# Supplementary Note: Sequence Changes in a Nanobody Against a PAS Domain-Containing Protein

Target, PAS domain-containing protein from *Fluviispira sanaruensis* (possibly one domain of it): MMDIIMILSNINNYFDFKEIHTLCPFGQNDMFSIVNILSEVLFASEGLKNFLGITDEEIIGKSSYDFTLQVENHEISETHGKLITEIGIVTKIKFRLIHKSGELFWVESTAKSFTQKNSEDTMFFCLMKQIHCF

Starting nanobody, the first parent: QVQLVETGGGLVQPGGSLRLSCAASGFDFSRTHIGWARQVPGKGLEWVSYILLFGYTLYQDSVKGRFTISRDNAKSTVYLQMNSLKPEDTAVYYCATASGFTRGVPRFDSWGQGTQVTVSS

Structure prediction before any mutation:
């Protein structure tokens, strides 16, 4: 309950909620992040942090690519390029996240760009769901 | 200190080619989006081409198919190959970085001094 309220407060303070409404889950176990166009993590949900075994100090301000397997980073970056250039699209991509222990987990990431409230900068909202790929 | 140094400009006939280079220093080039903008006489500054962190490229429609951007992270260098040049490509070309985009348009934050490209008979 508290975590959901804090998530909504942070989203509303920094982001145009209308642009990400269809992708903004409210459950405590939902795994999502908000990153800037340099892929620096600005927000990580409790579900994502619990899934990776990490804290805010370990992820906020860091590159999101520190938490993805390097072989897949080219494809992830291509989806971010499309989100910058194709207004209003939603992307889906599968890749591996790296847990704090070093263990790898497959996720499907659904992402959409949106406008940061105060600066009008383009940002990415990334919703992740664990999957089992091969 | 952040430095961006453009080279490769000059005078060329219509239909000719030039290759611009931009050497970067003083920042983490591999974590930076970088590209080219140009100042056309009598007009404002306009973006030309952009290359993202892992190599995704963008081009303004007026140069698409004629210009090719590339980067070499090991040399901290971005290139612009300009083919089939037209008189309207005459401009000062700047290498520039961006940390933001607004409605699909890059917001440039660090600039080189520019290199003149003149396309004339």
């Amino acid at each position: 309950m508290m975590d959901i309220i804090m998530i909504l407060s942070n989203i509303n303070n920094y982001f145009d909620f209308k642009e990400i409404h269809t992708l903004c889950p409210f459950g405590q176990n939902d795994m999502f992040s908000i990153v800037n166009i340099l892929s620096e993590v600005l927000f990580a949900s409790e579900g994502l942090k619990n899934f990776l075994g990490i804290t805010d100090e370990e992820i906020i301000g860091k590159s999101s690519y520190d938490f993805t397997l390097q072989v897949e980073n080219h494809e992830i970056s291509e989806t971010h390029g499309k989100l910058i250039t194709e207004i209003g699209i939603v992307t889906k991509i599968k890749f591996r996240l790296i847990h704090k222990s070093g263990e790898l987990f497959w996720v499907e990431s659904t992402a959409k760009s949106f406008t940061q409230k105060n600066s009008e900068d383009t940002m990415f909202f990334c919703l992740m769901k664990q999957i089992h790929c091969f | 200190q952040v430095q961006l140094v453009e080279t490769g400009g000059g005078l060329v006939q219509p239909g000719g080619s030039l290759r611009l280079s931009c050497a970067a220093s003083g920042f983490d080039f591999s974590r930076t989006h970088i590209g080219w903008a140009r100042q056309v006489p009598g007009k404002g500054l306009e973006w030309v081409s952009y290359i993202l962190l892992f190599g995704y490229t963008l081009y303004q429609d007026s140069v698409k198919g004629r210009f090719t951007i590339s980067r070499d992270n090991a040399k901290s260098t971005v290139y612009l190959q300009m083919n089939s040049l037209k008189p309207e490509d005459t401009a000062v070309y700047y290498c520039a970085t961006a940390s933001g985009f607004t409605r699909g348009v890059p917001r440039f934050d660090s600039w080189g001094q520019g290199t003149q490209v003149t396309v004339s008979s």

All structures and binding outcomes described here were computed from models of the target-binder complex; none was measured. Residues are numbered sequentially along each chain as shown, not by an antibody scheme.

## CDR Contacts Around Ile37, Leu38 and the Acidic Strand

The first variant carried three mutations: I34M in CDR1, L53V in CDR2 and G104R in CDR3. In the parent, Ile34 had no steady contact with the target, Leu53 lightly touched target Leu38, and Gly104 lightly touched target Ile84. Once I34M, L53V and G104R were in the sequence, predicted affinity was lower, and the parent was kept. Met34 still made no steady contact and Val53 lost the touch on Leu38, while Arg104 lay against target Ile87. These small shifts do not explain the result, and the three mutations were not separated.

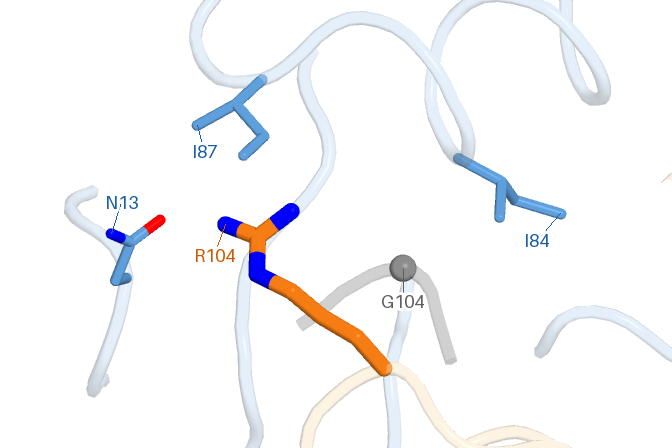
Close-up of G104R, with the old side chain in gray, the new one in orange and target residues Asn13, Ile84 and Ile87 in blue. Only one of the repeated predictions is pictured each time, with dashes for its possible hydrogen bonds; the text counts only contacts that most of the models share.

The next variant combined two CDR3 mutations, S99D and T102N. Ser99 had grazed target Ile37 and Leu38, and Thr102 had grazed Glu120, Asp121 and Thr122 on a target strand. Swapped into the parent, the S99D and T102N changes were predicted to impair binding to the target, so neither was carried forward. Asp99 kept only a slight touch on Ile37, and Asn102 no longer reached Asp121. A likely factor is the negative charge of Asp99, which suits neither hydrophobic Ile37 nor a surface that already holds Glu120 and Asp121.

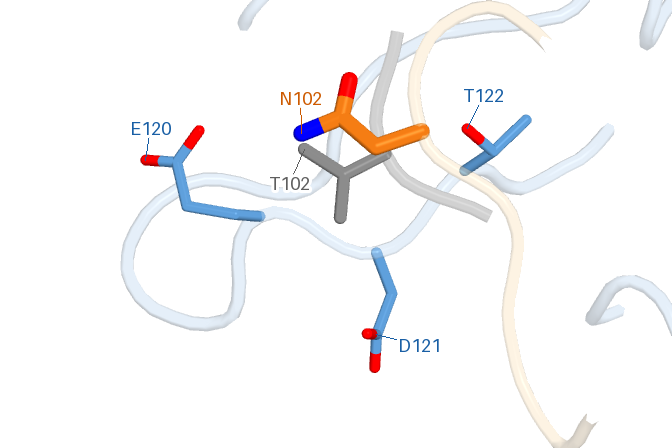
Close-up of T102N, with target residues Glu120, Asp121 and Thr122.

H33N in CDR1 was then paired with T57G in CDR2. The His33 side chain had hydrogen-bonded to the backbone of target Ile37 and rested against Ile37 and Leu38; Thr57 had no steady contact. What H33N and T57G did, basically, was boost predicted binding, and both entered the new parent. Asn33 kept the hydrogen bond to the Ile37 backbone and its contact with Leu38. Elsewhere, Tyr50 now lay against Ile37, Leu58 against Ile84 and Thr102 against Glu120. The smaller Asn33 may have left room for Tyr50 beside Ile37, though the share owed to T57G is unknown.

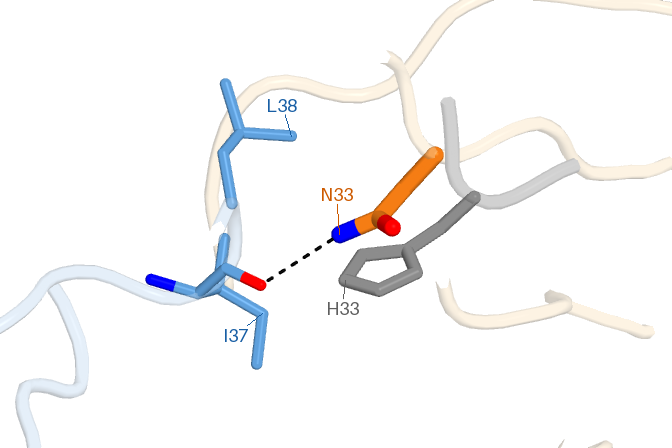
Close-up of H33N, with target residues Ile37 and Leu38.

## CDR2 on the Helices, CDR3 at Ile84 and Thr122

Y56I in CDR2 and F101R in CDR3 came next. Tyr56 had covered Glu78 and Gly81 on a target helix. Phe101 had sat against Ile37 and Ile84, with its backbone hydrogen-bonded to Thr122. The Y56I, F101R variant was a drop, predicted to bind the target far worse, and the parent stayed. The model could not place this complex reliably, so no new contacts can be described. The charge of Arg101 probably fitted poorly between two isoleucines, but the pair was not split.

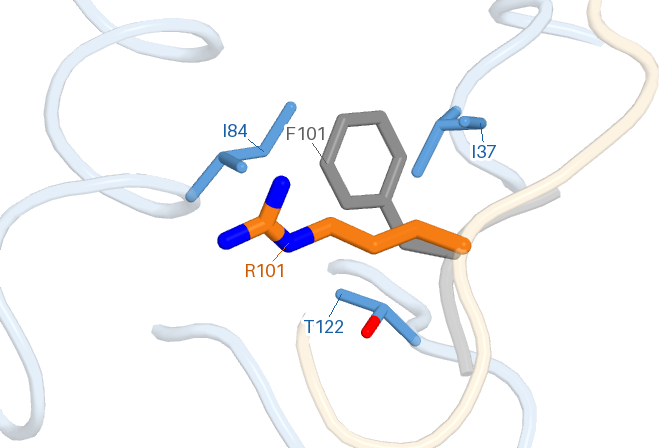
Close-up of F101R, with target residues Ile37, Ile84 and Thr122.

The following variant joined N33D in CDR1 to L58Y in CDR2. Asn33 held the Ile37 backbone through its side-chain hydrogen bond and touched Leu38, while Leu58 lay against Ile84 and Thr85. Introduced into the parent, N33D and L58Y produced a large predicted loss in binding to the target, and both were dropped. Again the modelled placement was too uncertain to yield contacts. Asp33 put a negative charge where a neutral side chain had served, which may have contributed, as may the bulk of Tyr58.

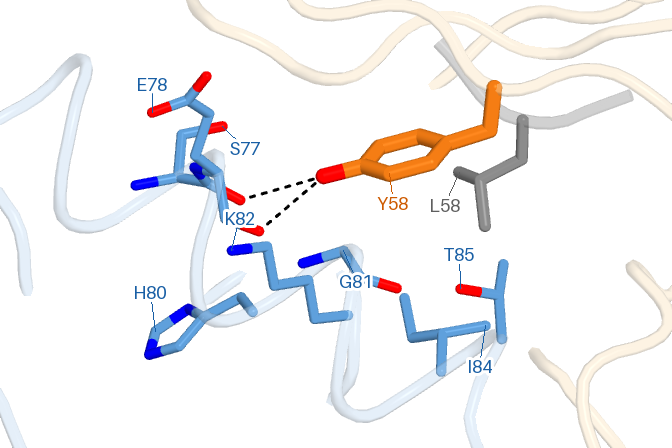
Close-up of L58Y, with target residues Ser77, Glu78, His80, Gly81, Lys82, Ile84 and Thr85.

L58Y was tried again, this time with F54Y, also in CDR2. Phe54 had rested on Tyr65, Asn73, His74 and Ser77, and Leu58 on Ile84 and Thr85. With F54Y and L58Y, the predicted affinity of the binder for the target fell, and the parent was unchanged. Tyr54 kept Tyr65 and Asn73 but lost His74 and Ser77, and Tyr58 moved to Gly81. Contacts also disappeared between Tyr50 and Ile37, Tyr56 and Gly81, and Thr102 and Glu120. The larger, more polar Tyr58 was probably a poorer match for Ile84 than leucine.

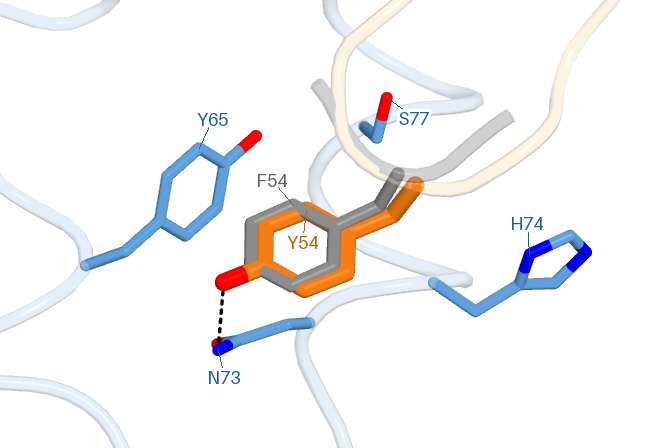
Close-up of F54Y, with target residues Tyr65, Asn73, His74 and Ser77.

F101W was tested alone. Phe101 in CDR3 touched Ile37 and Ile84, and its backbone hydrogen-bonded to Thr122. Once F101W was in the sequence, predicted affinity was higher, and Trp101 became part of the parent. It kept all of those contacts and added side-chain contact with Thr122. The larger aromatic surface of tryptophan is the likely reason, and here no second mutation clouds the comparison.

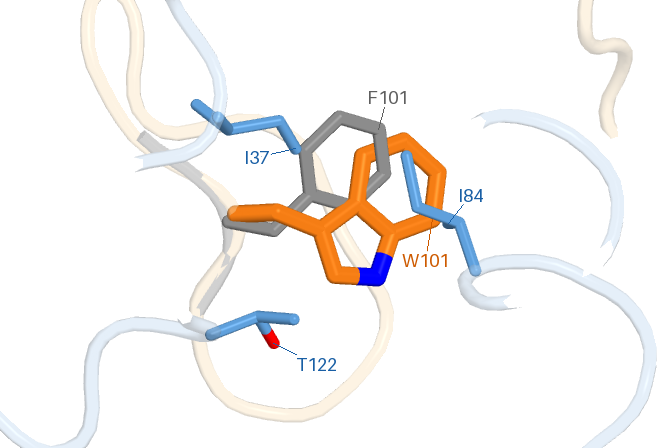
Close-up of F101W, with target residues Ile37, Ile84 and Thr122.

Two CDR2 tyrosines were then replaced together, by Y50K and Y56Q. Tyr50 had lain against Ile37, and Tyr56 against Glu78 and Gly81. Swapped into the parent, the Y50K and Y56Q changes were predicted to impair binding to the target severely, and both tyrosines were retained. The complex could not be modelled with confidence, leaving no contacts to compare. Both mutations removed an aromatic ring, and Lys50 also placed a charge near hydrophobic Ile37; either could have contributed.

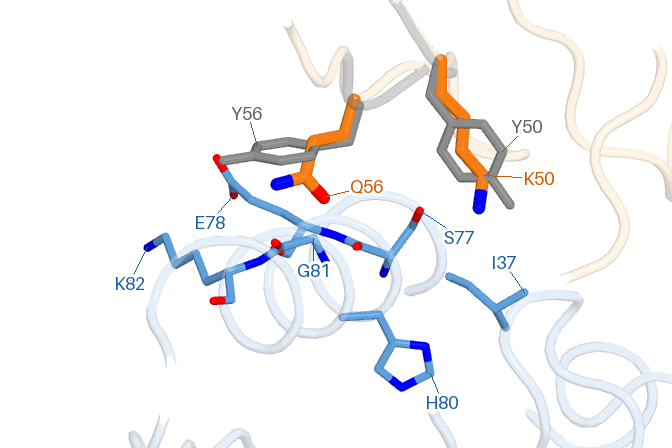
Close-up of Y56Q and Y50K, the variant laid onto the earlier design's pose, with target residues Ile37, Ser77, Glu78, His80, Gly81 and Lys82.

## The Ser77 Helix, the CDR3 Loop and Glu120

The next variant held F54G in CDR2 with A98S and G104R in CDR3. Phe54 had covered Tyr65, Asn73 and Ser77, Ala98 had lightly touched Leu38, and Gly104 had no steady contact. What F54G, A98S and G104R did, basically, was boost predicted binding, and all three were carried forward. The backbone of Gly54 now hydrogen-bonded to Ser77, Ser98 still brushed Leu38, and Arg104 lay against Ile87. Arg31 gained a salt bridge with Glu40 and a side-chain hydrogen bond to the Gly61 backbone, and Leu52 reached Ser77; Trp101 lost its side-chain contact with Thr122. Removing the bulky Phe54 side chain may have let the CDR2 backbone come closer to Ser77, but the gain belongs to the set.

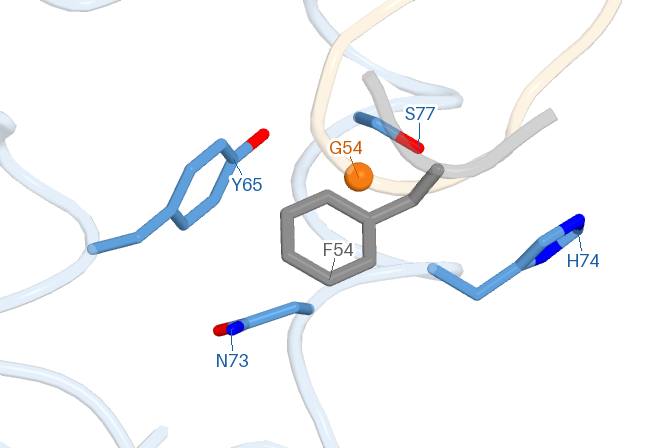
Close-up of F54G, with target residues Tyr65, Asn73, His74 and Ser77.

S99L and G100V enlarged two neighboring CDR3 residues. Ser99 had lightly touched Ile37 and Leu38, and Gly100 had lightly touched Ile37. The S99L, G100V variant was a drop, predicted to bind the target worse, and the parent stayed as it was. Leu99 made the same light touches as serine, while Val100 moved against Asp121 and Thr102 lost its hydrogen bond to that residue. Hydrophobic Val100 was probably a poor partner for a charged aspartate.

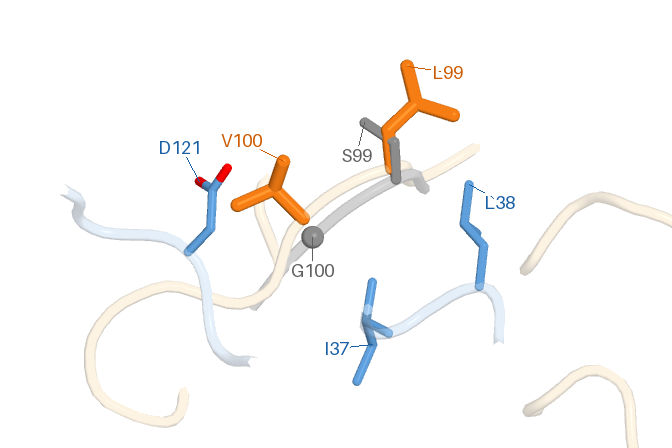
Close-up of S99L and G100V, with target residues Ile37, Leu38 and Asp121.

L53V returned, now paired with G100A. Leu53 in CDR2 had rested on Leu38 and Tyr65, and Gly100 in CDR3 had brushed Ile37. Introduced into the parent, L53V and G100A produced a predicted gain in binding to the target, and both were kept. Val53 held the same two residues, and Ala100 added a light touch on Asp121. Arg103 also came to lie against Glu120, where its positive charge suits the acidic side chain. Which mutation mattered more was not resolved.

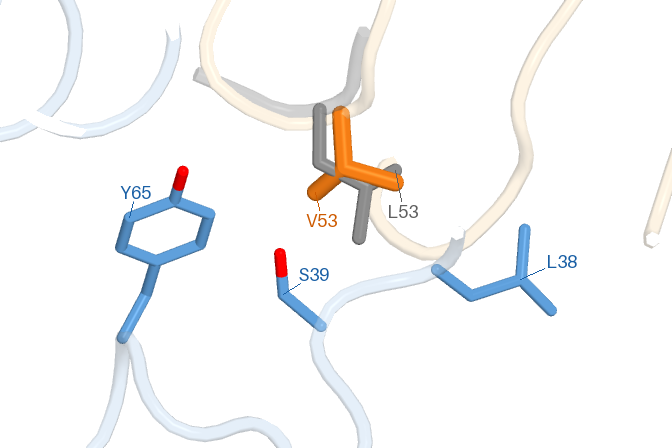
Close-up of L53V, with target residues Leu38, Ser39 and Tyr65.

A triple variant followed: N33V in CDR1, L52F in CDR2 and R103K in CDR3. Asn33 bonded to the Ile37 backbone and touched Leu38; Leu52 lay against Ser77, His80 and Ile84; Arg103 lay along Glu120 and formed a salt bridge with it. With N33V, L52F and R103K, the predicted affinity of the binder for the target fell, and none was adopted. Val33 kept Leu38 but lost the hydrogen bond, as expected of a nonpolar side chain. Phe52 exchanged Ser77 for Gly81, while Lys103 preserved both contacts with Glu120. Ala100 settled against Asp121, but Gly54 lost its backbone hydrogen bond to Ser77, and Leu58 its contact with Ile84.

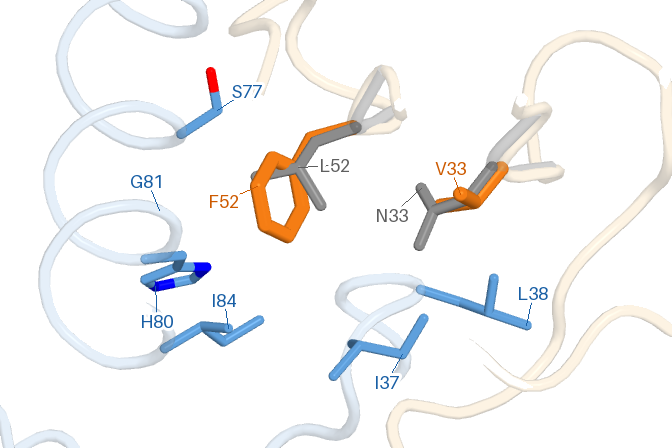
Close-up of L52F and N33V, with target residues Ile37, Leu38, Ser77, His80, Gly81 and Ile84.

## CDR1 Anchors and the Tyr56–Leu58 Stretch

N33Y in CDR1 was combined with L58E in CDR2. Asn33 still held the Ile37 backbone and Leu38, and Leu58 covered Gly81, Ile84 and Thr85. Once N33Y and L58E were in the sequence, predicted affinity was far lower, and the parent was retained. Tyr33 lay against Ile37 and Leu38 without the hydrogen bond, and Glu58 had no steady contact. The Gly54 bond to Ser77 was lost, as were the contacts of Thr102 and Arg103 with Glu120. A charged glutamate was probably unsuited to the place where leucine had met Ile84.

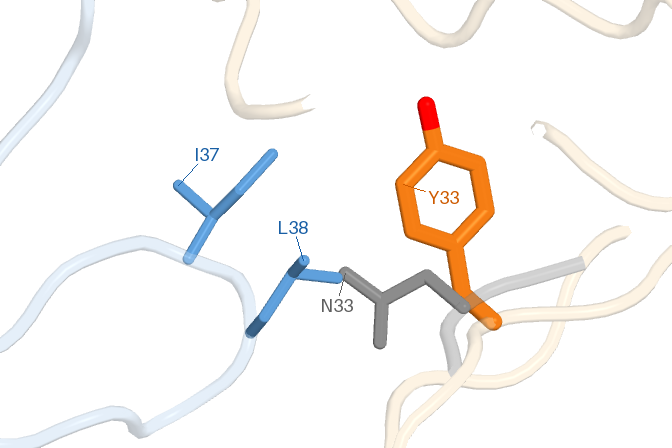
Close-up of N33Y, with target residues Ile37 and Leu38.

Two CDR1 mutations, R31L and N33T, were next. Arg31 formed the salt bridge with Glu40 and bonded to the Gly61 backbone, while Asn33 bonded to the Ile37 backbone and touched Leu38. Swapped into the parent, the R31L and N33T changes were predicted to impair binding to the target strongly, and both were discarded. Leu31 rested on Tyr65 and Thr33 on Leu38, with the polar contacts of both positions gone. Arg104 newly touched Ile37 and Thr122, but contacts were lost from Val53 to Leu38, Leu58 to Gly81 and Trp101 to Ile84. Uncharged Leu31 could not replace the salt bridge, a likely part of the loss.

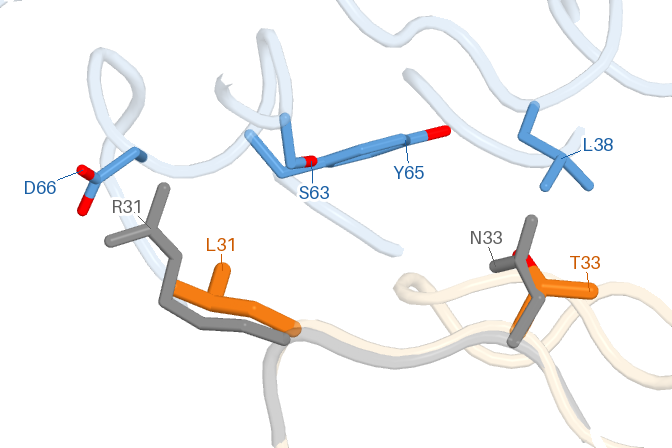
Close-up of R31L and N33T, the old binder laid onto the new pose, with target residues Leu38, Ser63, Tyr65 and Asp66.

The two CDR2 tyrosines were revisited with Y50R and Y56H. Tyr50 now only grazed Ile37, whereas Tyr56 covered Ser77, Glu78 and Gly81 and hydrogen-bonded to Ser77 through its backbone. What Y50R and Y56H did, basically, was reduce predicted binding by a large margin, and the parent kept both tyrosines. No dependable placement emerged from the model, so the lost contacts cannot be traced. Exchanging Tyr50 for a charged arginine near Ile37 may have been costly, but Y56H was present too.

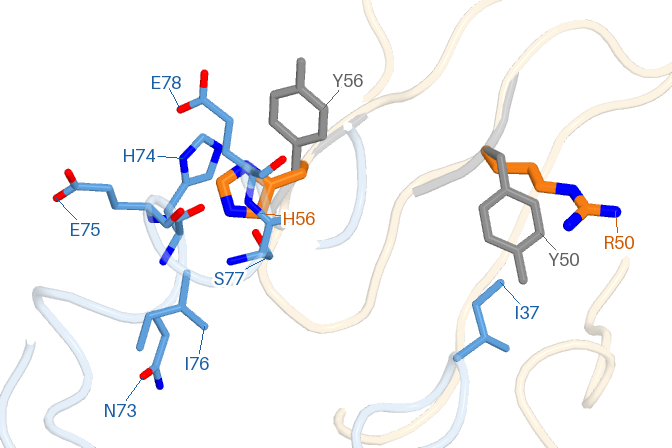
Close-up of Y56H and Y50R, the variant laid onto the earlier design's pose, with target residues Ile37, Asn73, His74, Glu75, Ile76, Ser77 and Glu78.

Another variant made three side chains smaller: T32S in CDR1, L58V in CDR2 and S98G in CDR3. Thr32 and Ser98 each brushed Leu38, and Leu58 covered Gly81, Ile84 and Thr85. The T32S, L58V, S98G variant was no gain and no loss, predicted to bind about as well as the parent, which was therefore kept. Ser32 and Gly98 still brushed Leu38, and Val58 kept Gly81 and Thr85 but not Ile84. Leu52 also lost Ile84, and Arg103 its side-chain packing with Glu120. Valine, smaller but still hydrophobic, was probably a tolerable substitute for Leu58.

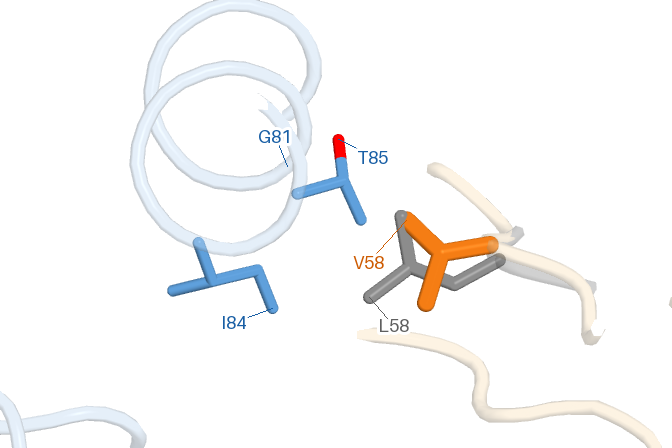
Close-up of L58V, with target residues Gly81, Ile84 and Thr85.

## The Resulting Design

The best design overall was the parent that had gained L53V and G100A. Relative to the start it carried H33N, L53V, F54G, T57G, A98S, G100A, F101W and G104R, and it was predicted to bind far better.

Best design: QVQLVETGGGLVQPGGSLRLSCAASGFDFSRTNIGWARQVPGKGLEWVSYILVGGYGLYQDSVKGRFTISRDNAKSTVYLQMNSLKPEDTAVYYCATSSAWTRRVPRFDSWGQGTQVTVSS

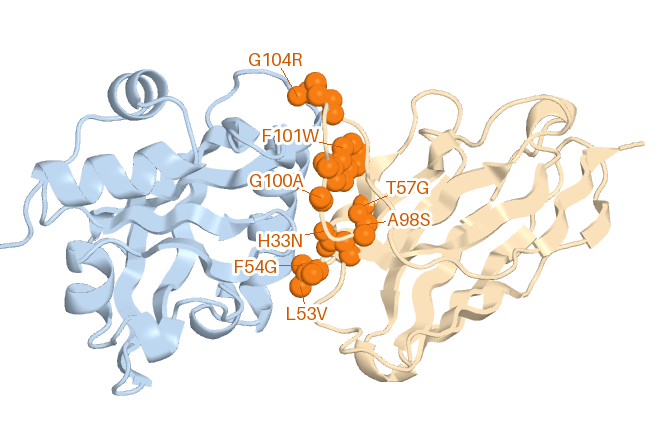
The whole final complex, with the target in pale blue, the binder in pale orange and the side chains that differ from the start as orange spheres.

## What This Target Wants from a Binder

The predictions favor a large aromatic side chain at binder position 101, against target Ile37 and Ile84. Tryptophan over phenylalanine was the one preference tested in isolation; arginine appeared only in a pair that fared far worse.

At position 33, they favor asparagine, a small polar side chain that bonds to the Ile37 backbone and touches Leu38. Aspartate, valine, tyrosine and threonine all appeared in weaker variants, though never alone. Arg31 looks worth keeping for Glu40 and the Gly61 backbone, with the caution that its replacement was tested only alongside N33T.

In CDR2, the predictions favor keeping Tyr50 and Tyr56. Every variant that replaced either fared far worse, but always with a second mutation. Position 58 calls for a modest hydrophobic side chain, leucine or perhaps valine, facing Gly81, Ile84 and Thr85; tyrosine and glutamate are better avoided. Glycine at 54 accompanied a gain and a backbone bond to Ser77, whereas tyrosine accompanied a loss. Leu52 also appears preferable to phenylalanine, with less certainty.

In CDR3, a positive charge at 103 suits Glu120, and Thr102 can add contacts with Glu120 and Asp121. Small residues seem safest at 99 and 100, where aspartate at 99 and the leucine-valine pair accompanied losses. Arg104 can reach Ile87, but G104R and L53V each occurred in both a weaker and a stronger variant, so their value may depend on the surrounding sequence.